# Nanobody design against a MoaD/ThiS family protein

The target is a MoaD/ThiS family protein from Candidatus Thiodiazotropha endoloripes.

Target sequence: MGYQRQASEHQNRSIKLFYFAWLANKTGKQSEEIELPQSVTTIAELLKLLSMRRPEIAPVFDEALLRPIVNKQFAELFTHLDHGDEVALVPNQPTPPATADI

Starting nanobody, numbered sequentially along the chain: QVQLVESGGGLVQAGGSLRLSCGASGTTDGIIIMGWYRQASGKQRELVASILGDVSTMYADSVKGRFTISRDNAKNTVYLQMNSLKPEDTAVYYCKADSLYGGERYDYWGQGTQVTVSS

In silico complex, binder last:
């Protein structure tokens, strides 16, 4: 299979992702722009993508620990993501998860 | 730009209560989280309580059951009701606003208000 899609077709879906509270410290970023793979269309799928890209901190992207906000509205795990969306991830616990604890 | 003004600090005996207030002014439409941090002498600043929107709250374990954060309907003022105060609650308390405005993240801090709990 030698076919390649043109990069411009896949670069049309990007979002701006914002990290709040201890999540900013854990990721080392306050924000980043992310190009979404075709397979990533929801918040739940975005969190899985982030976990896969940053396996060393994957537990911080647990959907039970985060409250998503899309374009300044509270969102659900099934909320659809479109090009240009502003996605905020806000921890719902005061401290990050323990990765090696009891 | 956002300005935060705290009030309500002071001296109180152990077991007493205080209510802190923090009013936000300026471009407040972008504020996502408001909260209270505290810094005791010689220690690092720590989260005490925060509120996302006007209903979703978080508390440090050391204050759960004693402190209550709330935000008014205008979402420009946040309160910290502090009950059953202990000497270890002595600190400078800072209001913080975490905002997202114009596609950018901004953090704003108040000047701080001293809370002193005597035994």
């Amino acid at each position: 299979m030698g076919y390649q899609r043109q990069a411009s077709e896949h670069q049309n879906r990007s979002i701006k992702l914002f990290y709040f509270a201890w999540l900013a410290n854990k990721t080392g970023k306050q924000s980043e722009e992310i190009e979404l793979p075709q397979s990533v269309t929801t918040i739940a799928e975005l969190l899985k993508l982030l976990s896969m890209r940053r396996p060393e901190i994957a537990p911080v992207f647990d959907e039970a620990l985060l409250r998503p906000i899309v374009n300044k509205q509270f969102a659900e795990l099934f909320t659809h993501l479109d090009h240009g969306d502003e996605v905020a991830l806000v921890p719902n616990q005061p401290t990050p998860p323990a990765t090696a604890d009891i | 730009q956002v300005q935060l003004v705290e009030s309500g600090g002071g001296l109180v005996q152990a077991g007493g209560s205080l209510r802190l207030s923090c009013g936000a002014s300026g471009t407040t439409d972008g504020i996502i989280i408001m909260g209270w941090y505290r810094q005791a002498s010689g220690k690092q600043r720590e989260l005490v309580a925060s509120i996302l929107g006007d209903v979703s709250t978080m508390y440090a374990d050391s204050v759960k059951g004693r402190f209550t954060i709330s935000r008014d309907n205008a979402k420009n003022t946040v309160y910290l009701q502090m009950n059953s105060l202990k000497p270890e609650d002595t600190a400078v308390y800072y209001c913080k606003a975490d905002s997202l405005y114009g596609g950018e993240r901004y953090d704003y801090w108040g000047q701080g208000t001293q809370v002193t709990v005597s035994s």

All structures and binding effects described here are computed, not measured.

## Design 1: G103Y

Problem: If G103Y is made in the binder's CDR3, is the predicted result a stronger or weaker binder?

Solution: Much weaker, by prediction. The binder's G103 hydrogen-bonds through its backbone to target K16, whereas the tyrosine variant cannot be placed reliably on the target. Glycine needs little room and allows unusual backbone angles, and either property may matter here.

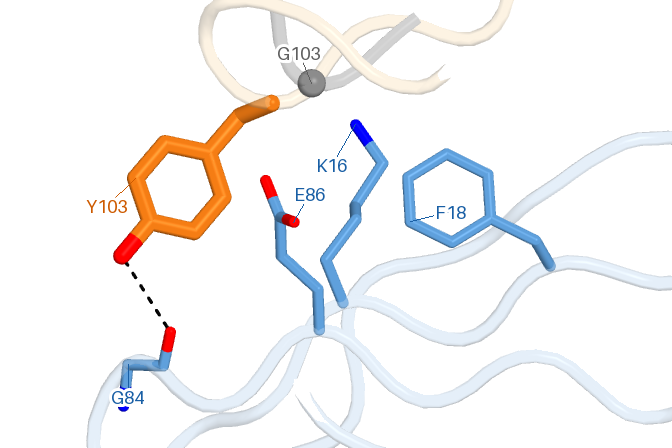
G103Y near target K16, F18 and E86, with the old side chain gray, the new one orange and target residues blue. These views use one predicted model apiece and draw its polar contacts as dashes; the text follows the consensus of the predictions, so the two can differ.

## Design 2: D98Y

Problem: Would the CDR3 variant D98Y be expected to outcompete the best design so far, still the starting nanobody?

Solution: No, it would plausibly lose. The binder's D98 rests against target F20, and with tyrosine the model finds no dependable arrangement. A ring might seem a natural partner for phenylalanine, but this site may favor a slimmer, acidic side chain.

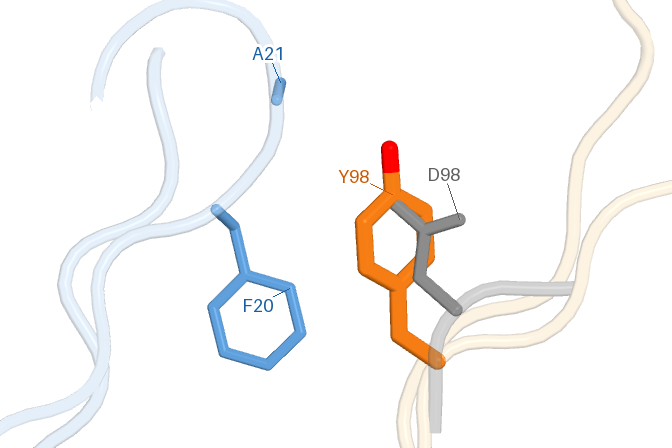
D98Y beside target F20 and A21.

## Design 3: R105E

Problem: Does R105E, in CDR3, disrupt the binder's predicted association with the target?

Solution: Yes, modelled association is disrupted. The binder's R105 lies against target F18, F20 and Q30 and hydrogen-bonds to the backbone of Y19. The variant's position is uncertain, but glutamate is shorter, oppositely charged and unable to donate a hydrogen bond as arginine does.

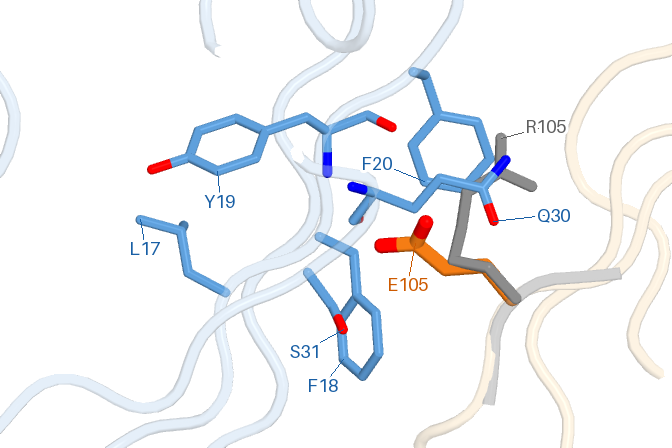
R105E, overlaid on the earlier design's pose, near target F18, Y19, F20 and Q30.

## Design 4: I32W

Problem: Does I32W, in CDR1, enhance predicted binding to the target?

Solution: No, it greatly reduces predicted binding. The binder's I32 makes a nonpolar contact with target F20, while the tryptophan variant has no trustworthy binding mode. Both residues are hydrophobic, so the larger ring's size or shape is the likelier difficulty.

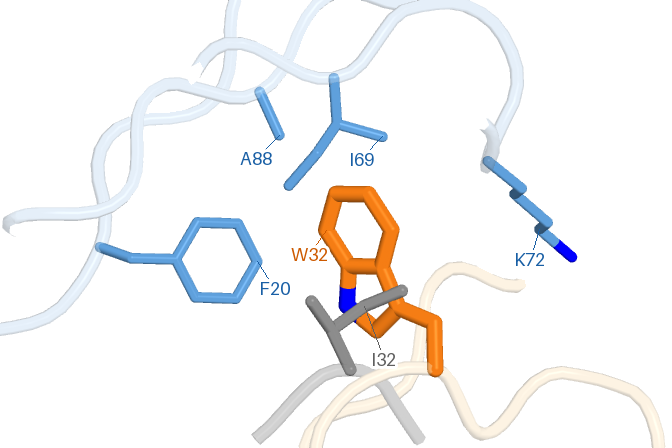
I32W among target F20, I69, K72 and A88.

## Design 5: Y59R and G103D

Problem: With Y59R in CDR2 and G103D in CDR3, is the modelled binder stronger or weaker?

Solution: Far weaker in the model. The binder's Y59 only grazes target P94, while G103 makes the backbone bond to target K16. Aspartate might be expected to attract that lysine, yet no convincing complex emerges. This pair alone cannot show which replacement is responsible.

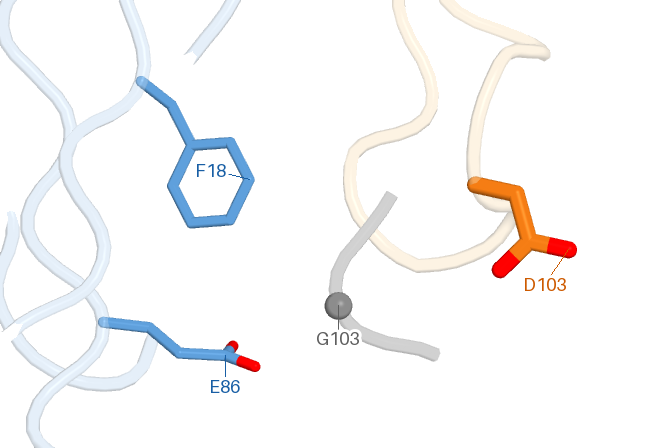
G103D, superimposed on the earlier design's pose, near target F18 and E86.

## Design 6: Y59R

Problem: Would Y59R alone be predicted to outcompete the best design so far?

Solution: No, it would probably lose. The arginine variant's placement is unresolved, and the faint contact between binder Y59 and target P94 does not explain why. The setback is smaller than in design 5, suggesting that G103D adds a penalty there.

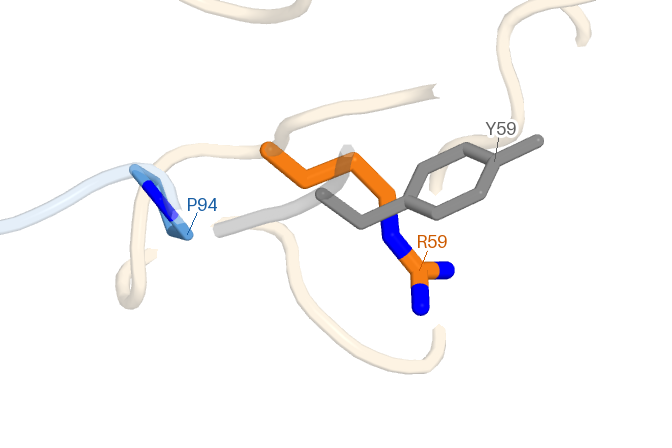
Y59R next to target P94.

## Design 7: G103Q

Problem: Does G103Q, in CDR3, disrupt the binder's modelled association with the target?

Solution: Yes, severely, according to the prediction. The backbone bond to target K16 cannot be confirmed, because the variant has no reliable docking position. Flexible, polar glutamine fares much like tyrosine, which points to a need for glycine itself.

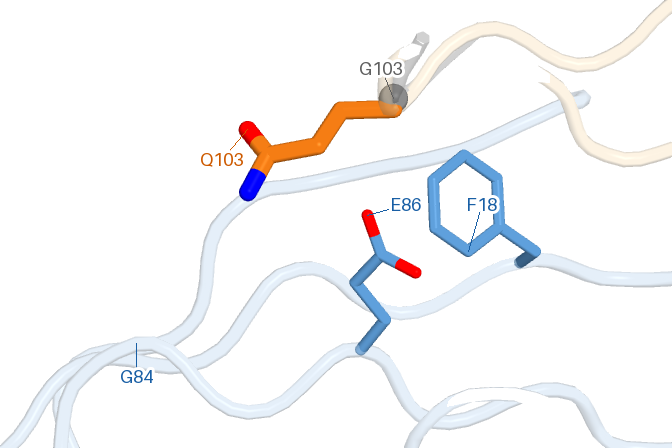
G103Q near target F18, G84 and E86.

## Design 8: S56N and D107R

Problem: Do S56N in CDR2 and D107R in CDR3 together enhance computed binding?

Solution: No, computed binding drops sharply. The binder's S56 hydrogen-bonds to target R67, and its D107 just brushes target Q30. The variant's contacts are unknown because its placement is doubtful. Reversing the charge at 107 is the more drastic chemical change, but the two effects are not separated.

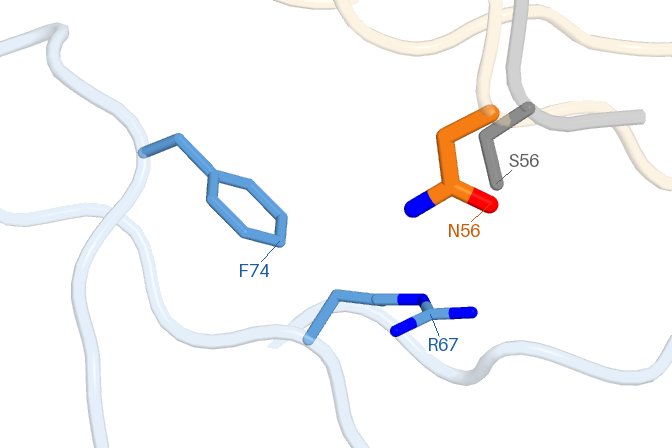
S56N beside target R67 and F74.

## Design 9: R105F

Problem: If R105F is made in CDR3, would you expect a stronger or weaker binder?

Solution: Weaker, the model predicts, and without a clear binding orientation. Phenylalanine could in principle pack with target F18 and F20, as the binder's R105 does. It has no polar group to bond with the target's Y19 backbone, which may account for the loss.

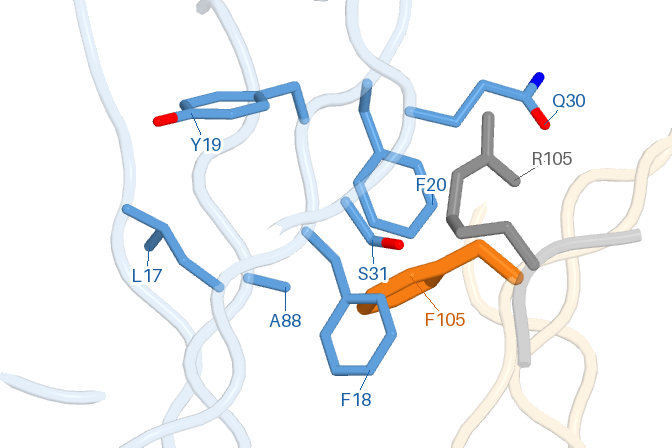
R105F, laid over the earlier design's pose, near target F18, Y19, F20 and Q30.

## Design 10: G30N

Problem: Would the CDR1 variant G30N be expected to outcompete the best design so far?

Solution: No, it would plausibly fall behind. The binder's G30 has only a glancing contact with target K72, and the asparagine variant yields no credible complex. The contacts offer no explanation, though the loop may depend on glycine's flexibility.

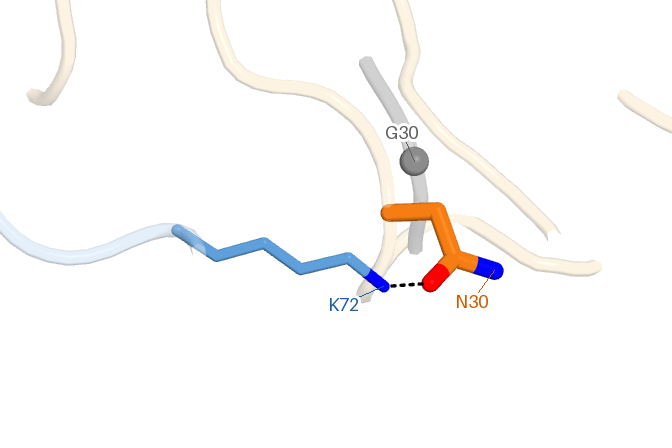
G30N near target K72.

## Design 11: L52I and M58D

Problem: Do L52I and M58D, both in CDR2, disrupt predicted association?

Solution: Yes, predicted association suffers, and the variant's fit is left uncertain. The binder's L52 nestles against target R67, I69, F74 and V90, while M58 lies along target N92, Q93 and P94. Isoleucine shifts a branch and aspartate puts charge into a packing site, so either could be costly.

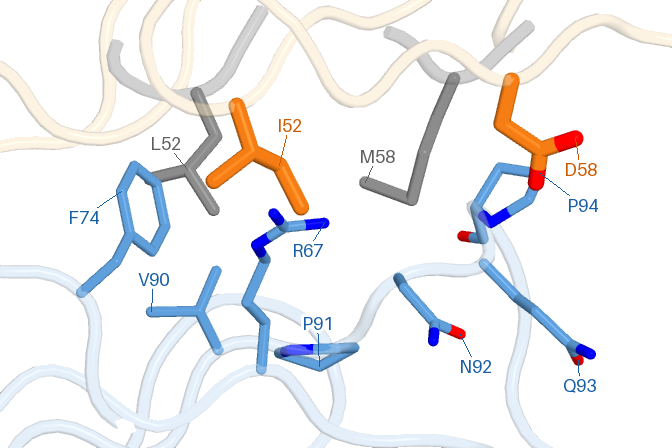
L52I and M58D with target R67, F74, V90 and the stretch from P91 to P94.

## Design 12: M58V

Problem: Does M58V, in CDR2, enhance modelled binding?

Solution: Yes, it enhances modelled binding. Valine meets the same target loop residues as methionine: N92, Q93 and P94. The contacts therefore do not explain the gain, although a compact nonpolar side chain may give up less freedom on binding. M58V is carried forward in the new best design so far.

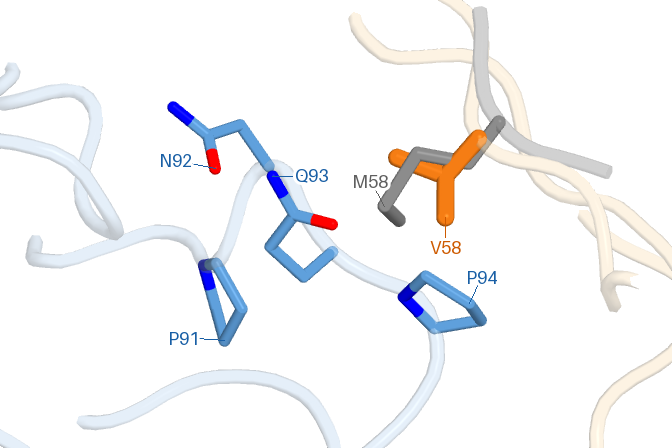
M58V against target P91, N92, Q93 and P94.

## Design 13: L52I and G103L

Problem: If L52I in CDR2 and G103L in CDR3 are added to the M58V design, is the predicted binder stronger or weaker?

Solution: Much weaker, by prediction, with no dependable placement. The replacements alter both the packing on target R67, I69, F74 and V90 and the glycine that bonds to target K16. Earlier results at 103 make G103L a suspect, but neither replacement is tested alone.

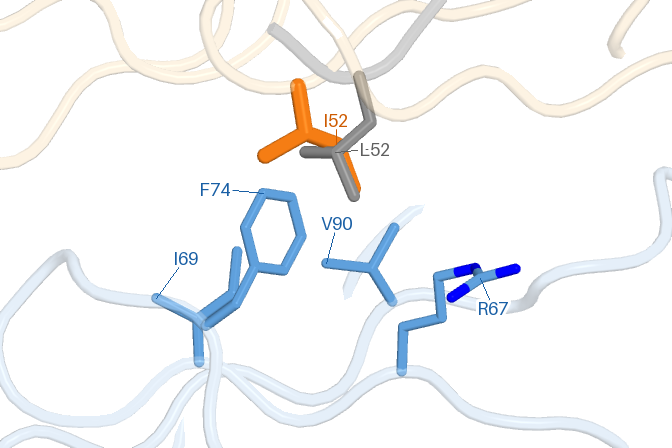
L52I among target R67, I69, F74 and V90.

## Design 14: R105Y

Problem: Would the CDR3 variant R105Y be predicted to outcompete the best design so far?

Solution: No, it would plausibly lose by a wide margin. Tyrosine offers a ring for target F18 and F20 and a hydroxyl that can donate a hydrogen bond, yet the model cannot settle on a complex. Its rigid shape may not reproduce arginine's reach to the target's Y19 backbone.

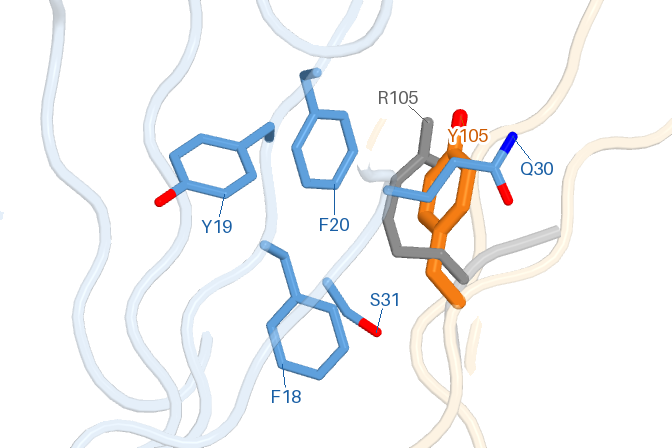
R105Y near target F18, Y19, F20 and Q30.

## Design 15: R105E

Problem: Does R105E disrupt computed association when the binder already carries M58V?

Solution: Yes, computed association is heavily disrupted. Arginine's contacts with target F18, Y19, F20 and Q30 again give way to an uncertain binding mode. Valine at 58 apparently cannot compensate for an acid at 105.

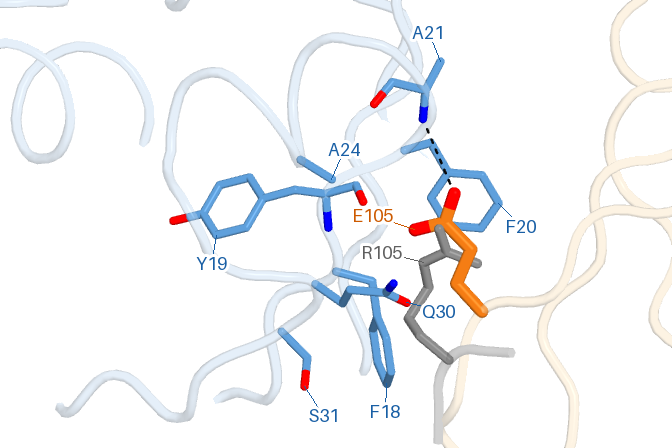
R105E with target F18, Y19, F20, Q30 and their neighbors.

## Design 16: S56N and L100I

Problem: Do S56N in CDR2 and L100I in CDR3 together enhance predicted binding?

Solution: Yes, predicted binding improves. The binder's N56 keeps serine's hydrogen bond to target R67. Where L100 packs against target F18, I100 reaches F20 as well. Its backbone also bonds to target K72, as in the starting nanobody. Broader aromatic packing may help, but neither replacement can be credited alone. Both are carried forward, and the tolerance of N56 here casts suspicion on D107R in design 8.

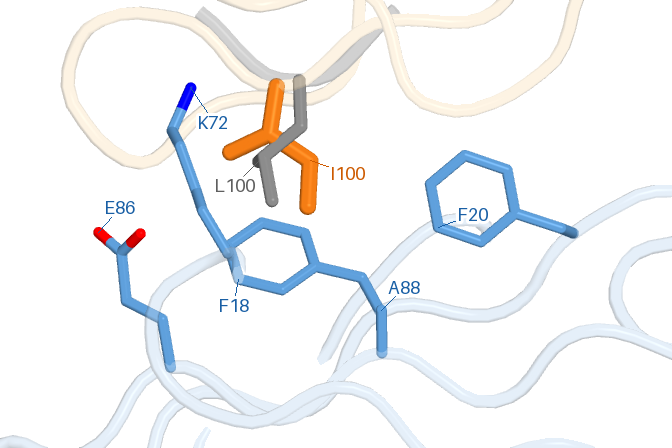
L100I among target F18, F20, K72, E86 and A88.

## Design 17: D98E

Problem: If D98E is made in CDR3, is the computed result a stronger or weaker binder?

Solution: Much stronger, by computation. The binder's E98 keeps aspartate's contact with target F20 and adds a hydrogen bond to the backbone of target A21. One extra methylene probably brings the same acidic group within reach of that backbone. D98E joins M58V, S56N and L100I in the best design so far.

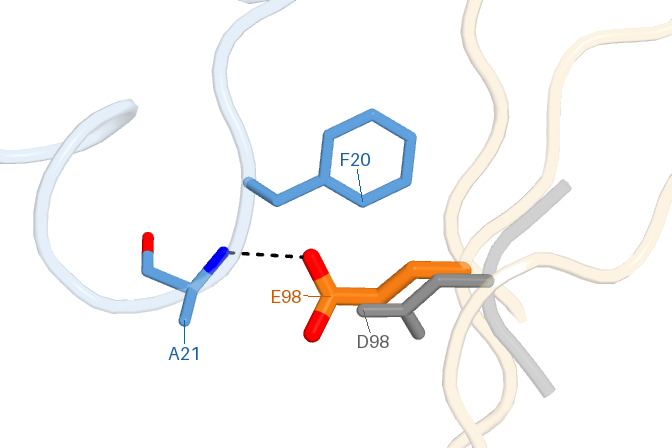
D98E beside target F20 and A21.

## Design 18: E98D and R105H

Problem: Would a variant with E98D and R105H, both in CDR3, be expected to outcompete the best design so far?

Solution: No, it would plausibly lose heavily. The binder's D98 still touches target F20 but loses the bond to A21. Its H105 keeps the packing on target F18, F20 and Q30, but bonds to the backbone of Q30 instead of Y19. Undoing D98E could explain much of the drop, so histidine's share is unclear.

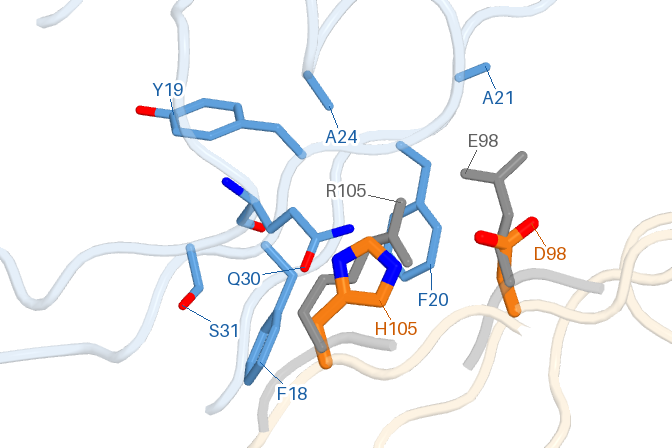
R105H and E98D near target F18, Y19, F20, A21 and Q30.

## Design 19: R105L

Problem: Does R105L, in CDR3, disrupt the binder's predicted association with the target?

Solution: Yes, predicted association weakens. Leucine preserves the packing against target F18, F20 and Q30, but the hydrogen bond to the Y19 backbone disappears. This suggests that arginine's charged, hydrogen-bonding tip contributes something that packing alone cannot supply.

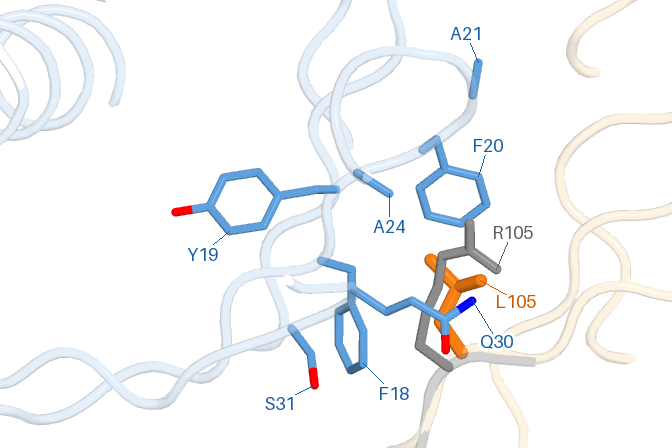
R105L near target F18, Y19, F20 and Q30.

## The final design

The best overall is design 17, which carries S56N, M58V, D98E and L100I. It is predicted to bind far better than the starting nanobody, and its interface is modelled with confidence.

Final sequence: QVQLVESGGGLVQAGGSLRLSCGASGTTDGIIIMGWYRQASGKQRELVASILGDVNTVYADSVKGRFTISRDNAKNTVYLQMNSLKPEDTAVYYCKAESIYGGERYDYWGQGTQVTVSS

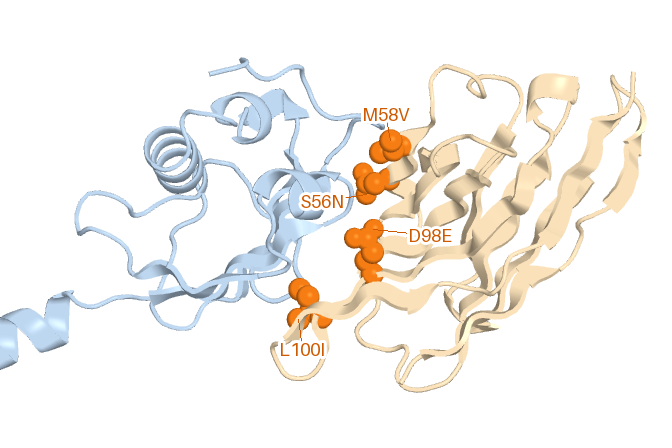
The whole final complex, with the target pale blue, the binder pale orange and side chains that differ from the start as orange spheres.

## What this target wants from a binder

The predictions favor close packing around the target's strand residues F18 and F20, supported by hydrogen bonds to the nearby backbone. Binder I32, I33, E98, I100 and R105 all meet target F20, and I100 and R105 also cover F18. Position 98 does best with glutamate, long enough to reach the target's A21 backbone. Position 105 favors arginine, which combines packing with a bond to the target's Y19 backbone.

At binder position 103 the models favor glycine, whose backbone bonds to target K16, while neighboring E104 forms a salt bridge with the same lysine. The binder's I100 backbone bonds to target K72, and its D107 to target Q30.

Nonpolar side chains carry the rest of the modelled interface. Binder L52 sits against target R67, I69, F74 and V90, with I33 also touching V90. Binder V58 is favored over methionine along target N92 to P94, and framework L47 also meets P94. Asparagine is tolerated at binder position 56, though its bond to target R67 is not evident in the final model.

The predictions argue against replacing binder G103 or R105, and against the bulky rings of I32W and D98Y. They also disfavor G30N and Y59R, even though those positions hardly contact the target. L52I, M58D and D107R appear only in losing combinations, so their individual costs remain unknown.